Mutating a minibinder against a dipteran CYTH domain-containing protein

The target is a CYTH domain-containing protein from Diptera.

Target sequence: MSDPESSRNVEIKARLGSDENYKAAVEIARNLTSTDGEVIKQRDVFFNSREGRLKLRYMSDCNMLIYYARDDEAGPKLSNYYTVKVEDASTLEHVLTTSNGTRGIVQKERLLFIHENTRIHLDKVENLGNFLEFEVVLKPGEKVEQGQEFAEKMMKIFKIREEDLLTGAYLDLLVGKQ

Starting binder sequence: DLRPLTVSEFRREIGRQFRERTGKNPRSMSEREYAEHAAAILREAENDPELERRYGPAARLLIELRLRAHLSPD

Predicted structure:
């Protein structure tokens, strides 16, 4: 049974651009964390829905139907998910494409590093390019400002310029292109 | 010293144990391997209150952080 879970994050997304910039960011992450990270391949097919967001996620060893309601207001966001393991994902995709229609597809190869309370994502996103994301997870009782300070420290370590920052999710960027 | 380790201190200790056991550079460890070691420590801590106090919070946080990267919406 998949119960809703919540967390509060301060998130930063930045465009890396070239593969050279991506490789440089990977080396910074490797040095920062003293690990080789972890490769995660994900294909998310988003469907139209009357409320919330509905997607089918293909992963290497299982596939999941994921539903969540999202409040996209300023500040840390709460993420409540319902997940269902899917045995026949291709048939389910056909069913939902036919019944609901497809909103878009996000295909990415994510290289994950963990530093302190922070997930570092180095993403190669199909049809969009190379990106860096920090997700600073706030501790219970921790103020947003503390997370923002840590995120700014991470930006300096990774040499992220303010002009490289992004405010949208990958799906929004893909849909906005066409 | 009985305070809980930070995630960074926990990772350094796991790295030290890895080098001691295998002779290999801990830099070769993946996030998955760190999480597997964290889970093993949590199992050991079930019957060791001092281990639980010292390592438990960091081990759980590292496992949760990794899990969320696989399952979260973005």

All structures and binding outcomes here are computed predictions, with no measurements behind them.

The first mutant, T6A, leaves predicted binding unchanged. The binder's loop residue Thr6 only grazes target Glu116, and alanine makes no lasting contact, so the threonine seems to contribute little. The starting design is kept.

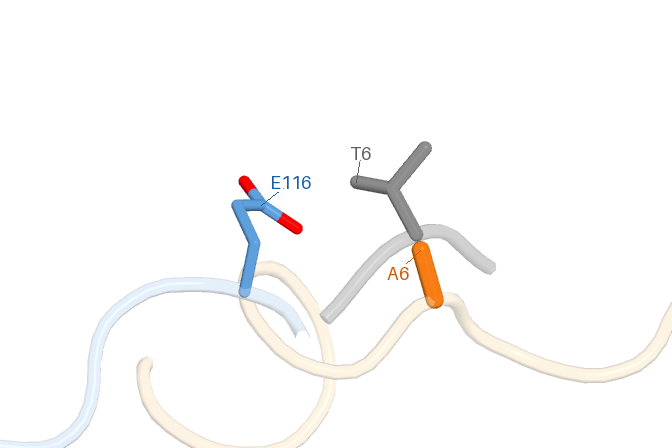
T6A beside target Glu116, with the old side chain gray, the new one orange and the target blue. In every panel, a dashed line is a polar contact in that particular model; the text goes by what most predictions agree on, which may be fewer bonds.

E31G+R32Q+L65R is a far poorer predicted binder. In the starting binder, Glu31 in helix 2 lies against target Gly37, Glu38, Phe113 and Ile114. The backbone of binder Arg32 hydrogen-bonds to target Glu38, and binder Leu65 in helix 3 touches target Ile114, Asn117 and Val137. The mutant cannot be placed reliably on the target, and no single mutation can be blamed.

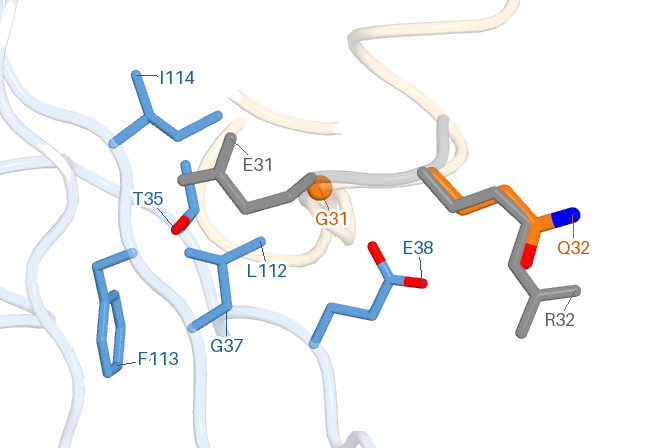
E31G and R32Q, overlaid on the earlier pose, near target Gly37, Glu38 and Ile114.

E31K alone has a strongly negative predicted effect. Binder Glu31 hydrogen-bonds to target Thr35 and the backbone of target Ile114, whereas the lysine mutant finds no dependable binding position. A long, positively charged side chain may fit this snug site poorly.

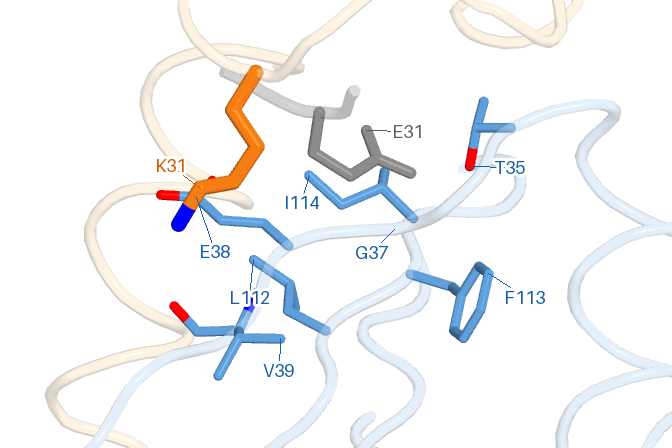
E31K, overlaid on the earlier pose, among target Thr35, Glu38, Phe113 and Ile114.

With R11G, predicted affinity is much lower. Binder Arg11 only brushes target Thr33, Thr35 and Ile114, so losing these contacts hardly explains the drop. Glycine favors flexibility and may destabilize helix 1, where this residue sits.

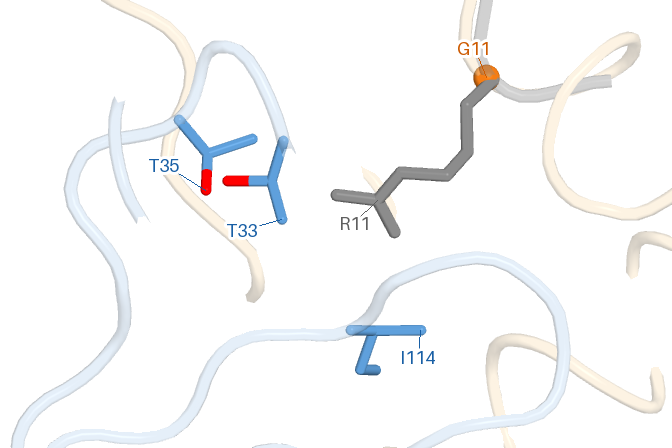
R11G near target Thr33, Thr35 and Ile114.

S8N improves predicted binding and becomes the best design so far. Ser8, in the binder's first helix, hydrogen-bonds to target Glu116. Asparagine keeps that bond, reaches the same residue's backbone and rests against it. This fuller engagement plausibly outweighs hydrogen bonds lost elsewhere, to target Thr35 and Asp36.

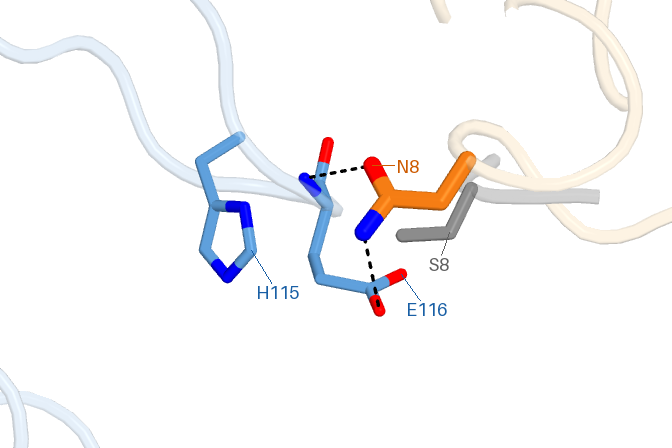
S8N beside target His115 and Glu116.

Added to that design, V7H+E31F+D74E sharply reduces predicted binding. Binder His7 keeps valine's contact with target Glu116 and adds Ile114, while binder Glu74 retains the salt bridge to target Lys13. Binder Phe31 loses the hydrogen bond to target Ile114 and the packing against Gly37, Glu38 and Leu112. The bulky ring is a reasonable suspect, though it is not tested alone.

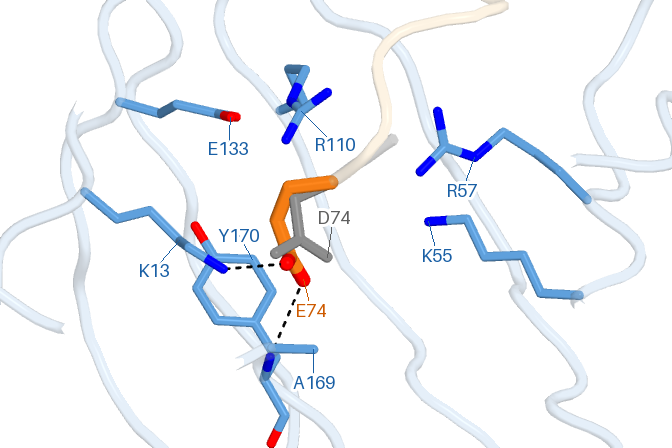
D74E among target Lys13, Arg57, Arg110 and Tyr170.

R11M+M29L+L71T makes no appreciable difference to predicted affinity and is set aside. Binder positions 11 and 29 stay at the fringe of the interface. In helix 3, binder Thr71 keeps leucine's contact with target Met64 and adds Thr83.

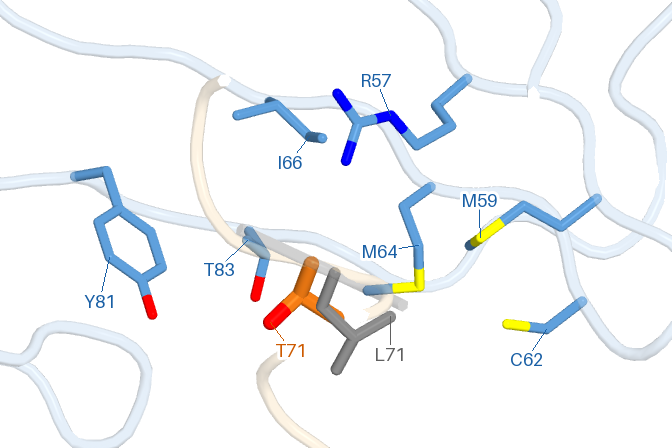
L71T near target Met64, Tyr81 and Thr83.

R11M by itself gives a better predicted binder and joins S8N in the best design so far. Methionine only skims target Thr35 and Ile114, although binder Glu31 regains its hydrogen bond to target Thr35. Unlike glycine, methionine removes the charge while still favoring a helix, which may explain their opposite outcomes. Its companions in the previous mutant apparently mask the benefit.

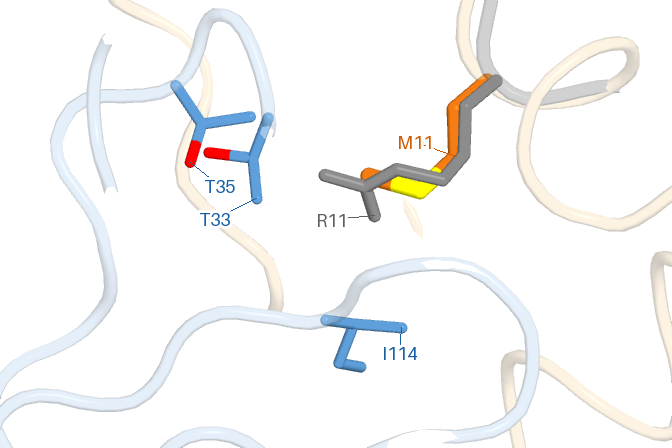
R11M near target Thr33, Thr35 and Ile114.

The predicted effect of L61Y is strongly negative. Leu61, in the binder's third helix, makes only glancing contact with target Asn117, yet tyrosine leaves no reliably modelled complex. The ring may be too large here, either for the interface or for the binder's own fold.

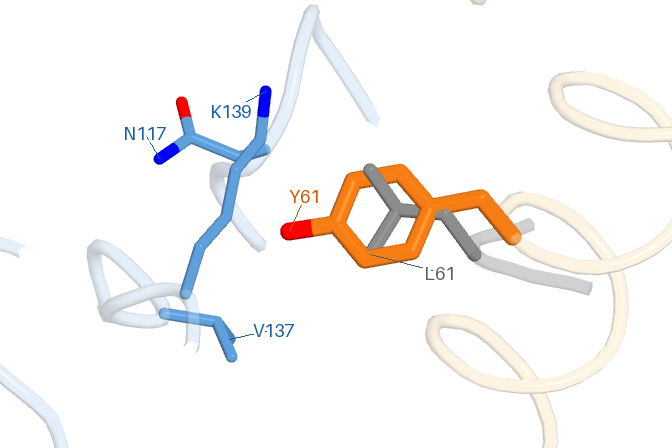
L61Y with target Asn117, Val137 and Lys139.

Predicted binding holds steady with L71I, which is not adopted. Isoleucine preserves the binder's contacts with target Met64 and Tyr81 and adds Thr83. An extra contact does not necessarily make a better design.

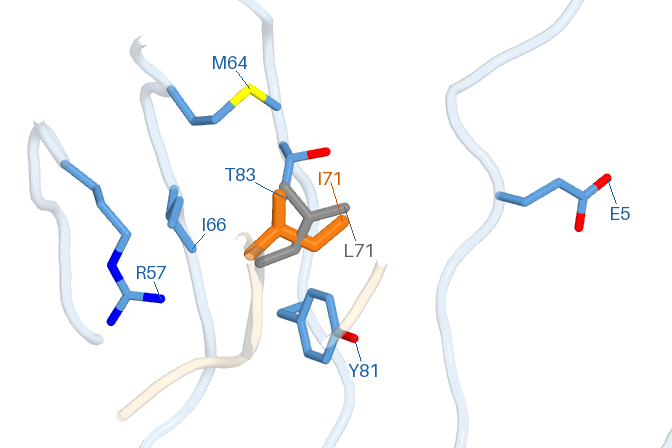
L71I beside target Met64, Tyr81 and Thr83.

T6S also has a neutral predicted effect. Serine, like threonine, scarcely reaches target Glu116. Together with the alanine result, this suggests that binder position 6 has little role in recognition.

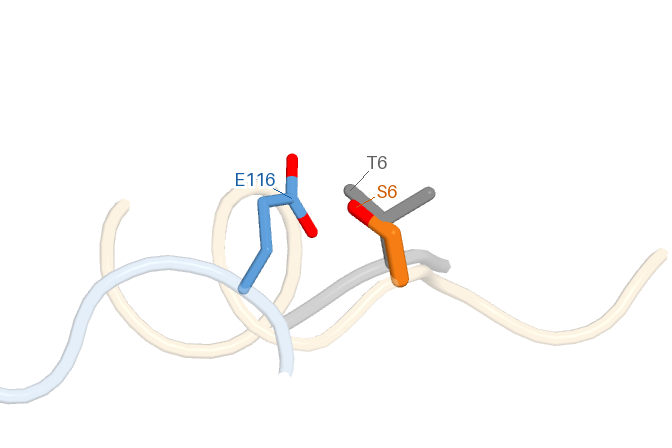
T6S near target Glu116.

L61W+H70F+D74S has much lower predicted affinity. Binder Trp61 gains contacts with target Asn117, Val137 and Lys139. Binder Phe70 stays against target Ile40 and Met59 but loses its backbone hydrogen bond to Arg57. Binder Ser74 makes new hydrogen bonds but gives up the salt bridge to target Lys13 and the packing against Ala169 and Tyr170. Those losses could matter, as could another large ring at binder position 61.

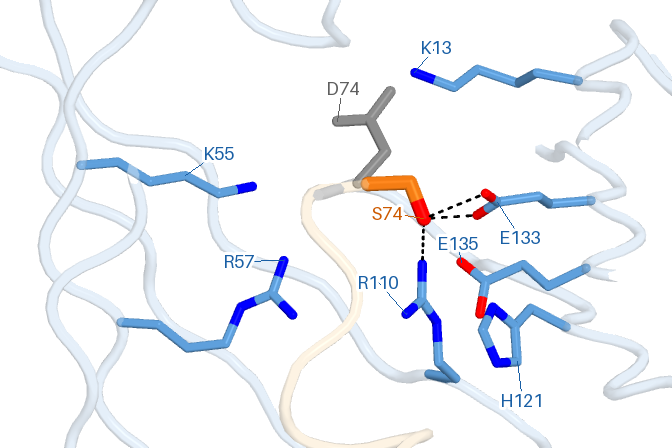
D74S among target Lys13, Arg57, Arg110 and Glu133.

On its own, D74E leaves predicted affinity about the same, and aspartate stays. Either acid at the binder's C-terminus pairs with target Lys13 and lies against Ala169 and Tyr170. This suggests that the earlier drop with V7H+E31F+D74E comes mainly from one or both of the other mutations.

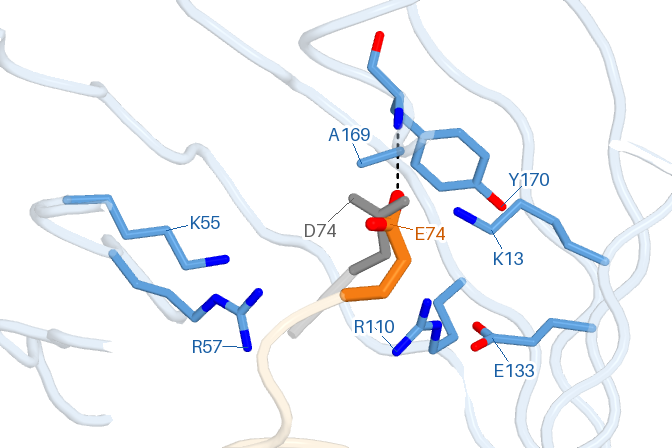
D74E beside target Lys13, Ala169 and Tyr170.

E31P+H70L+L71I has a positive predicted effect, and all three mutations enter the best design so far. Binder Pro31 gives up glutamate's hydrogen bonds and nestles against target Gly37, Glu38, Leu112 and Ile114. Proline is compact and often suits the start of a helix, so it may fit where lysine does not.

Binder Leu70 keeps histidine's contacts with the hydrophobic target residues Ile40 and Met59, and its backbone gains a hydrogen bond to target Gln42. Binder Ile71 still touches target Met64. Since L71I alone is neutral, the other mutations are likelier sources of the gain, but their contributions cannot be separated.

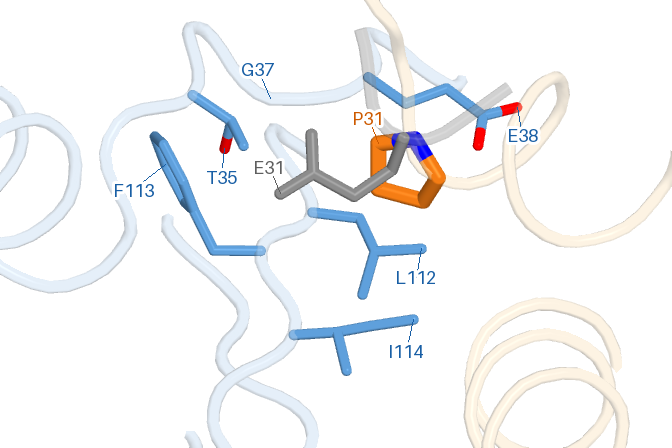
E31P among target Gly37, Glu38, Leu112 and Ile114.

D74Y is a poorer predicted binder than this new design. Tyrosine keeps the backbone hydrogen bonds to target Arg57, Lys108 and Arg110, but trades the Lys13 salt bridge for a hydrogen bond and loses contact with target Tyr170. This largely basic site appears to prefer an acid, even with target Glu133 nearby.

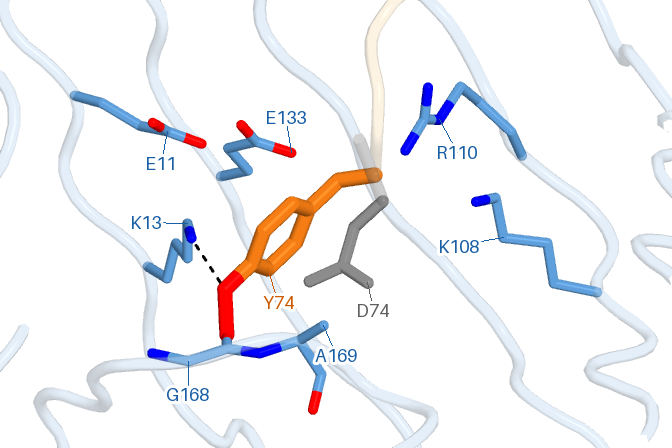
D74Y near target Lys13, Lys108, Arg110 and Glu133.

With M29H, predicted binding is unchanged, and methionine is kept. Either side chain in this binder loop only brushes target Thr35, so there is probably little to gain or lose.

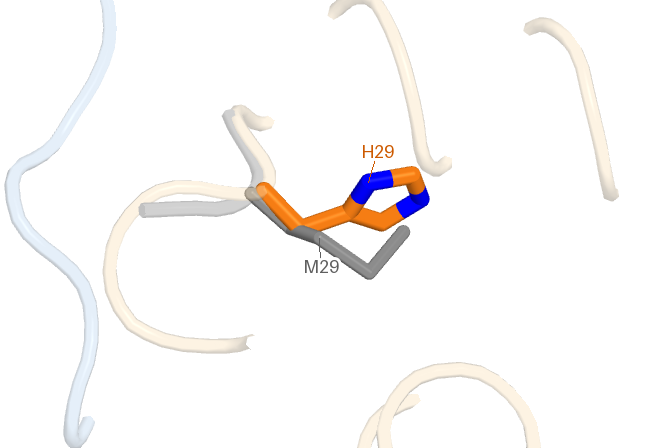
M29H, with no target residue close enough to be drawn.

R27K likewise leaves predicted affinity level and is not carried forward. Binder Arg27 forms a salt bridge with target Asp36 and hydrogen-bonds to the backbone of target Arg30, but also sits near that residue's positive charge. Lysine sheds both the attractions and the repulsion, which may cancel, and the loop keeps its backbone bond to target Asp36.

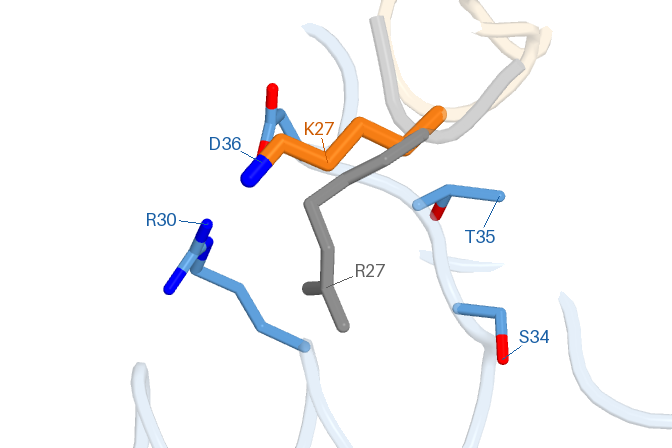
R27K beside target Arg30, Ser34, Thr35 and Asp36.

Predicted binding is reduced by R68H+L70S+D74E. In helix 3, binder His68 contacts target Tyr81, abandoning arginine's salt bridge to Glu135 and its contact with Val137. Binder Ser70 no longer reaches target Ile40, while binder Glu74 still pairs with target Lys13. Since D74E alone is neutral in an earlier design, the lost salt bridge and hydrophobic packing are the likelier causes.

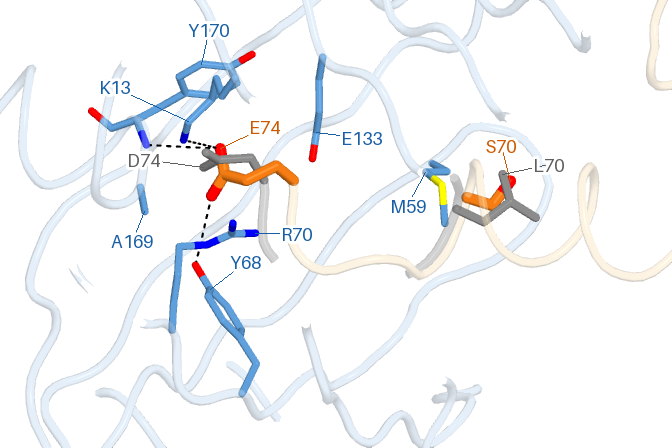
D74E and L70S with target Lys13, Met59, Ala169 and Tyr170.

The best design overall carries S8N+R11M+E31P+H70L+L71I. It is a far better predicted binder than the starting design, and its interface is modelled with confidence.

Final binder sequence: DLRPLTVNEFMREIGRQFRERTGKNPRSMSPREYAEHAAAILREAENDPELERRYGPAARLLIELRLRALISPD

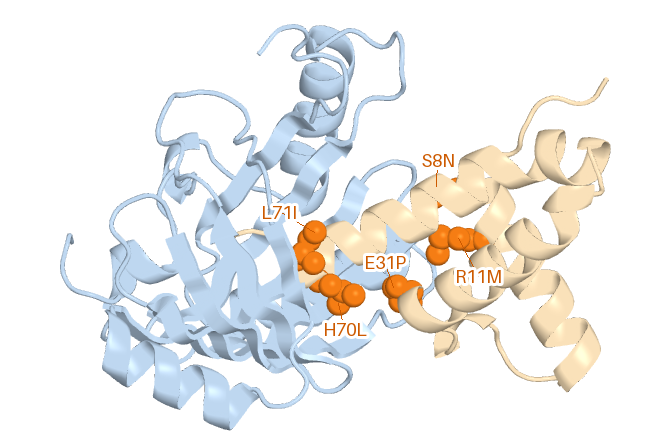
The whole final complex, with the target pale blue, the binder pale orange and the side chains that differ from the start as orange spheres.

In the binder's first helix, the predictions favor asparagine at position 8, hydrogen-bonding to target His115 and Glu116, and methionine at position 11, beside target Ile114. At the start of helix 2, the favored design places a compact proline at position 31 against target Gly37, Glu38, Leu112 and Ile114.

Along helix 3, it sets binder Leu65 against target Ile114 and Val137, binder Leu70 against target Ile40 and Met59, and binder Arg68 opposite target Glu135. Support for these residues and for the proline comes only from contacts and combined mutations. At binder position 74, the predictions favor aspartate or glutamate, pairing with target Lys13 while the backbone bonds to neighboring basic residues.

Binder positions 6, 27, 29 and 71 tolerate the substitutions tried. The predictions argue against glycine at 11, lysine and perhaps other bulky residues at 31, large aromatic rings at 61, and losing the negative side chain at 74.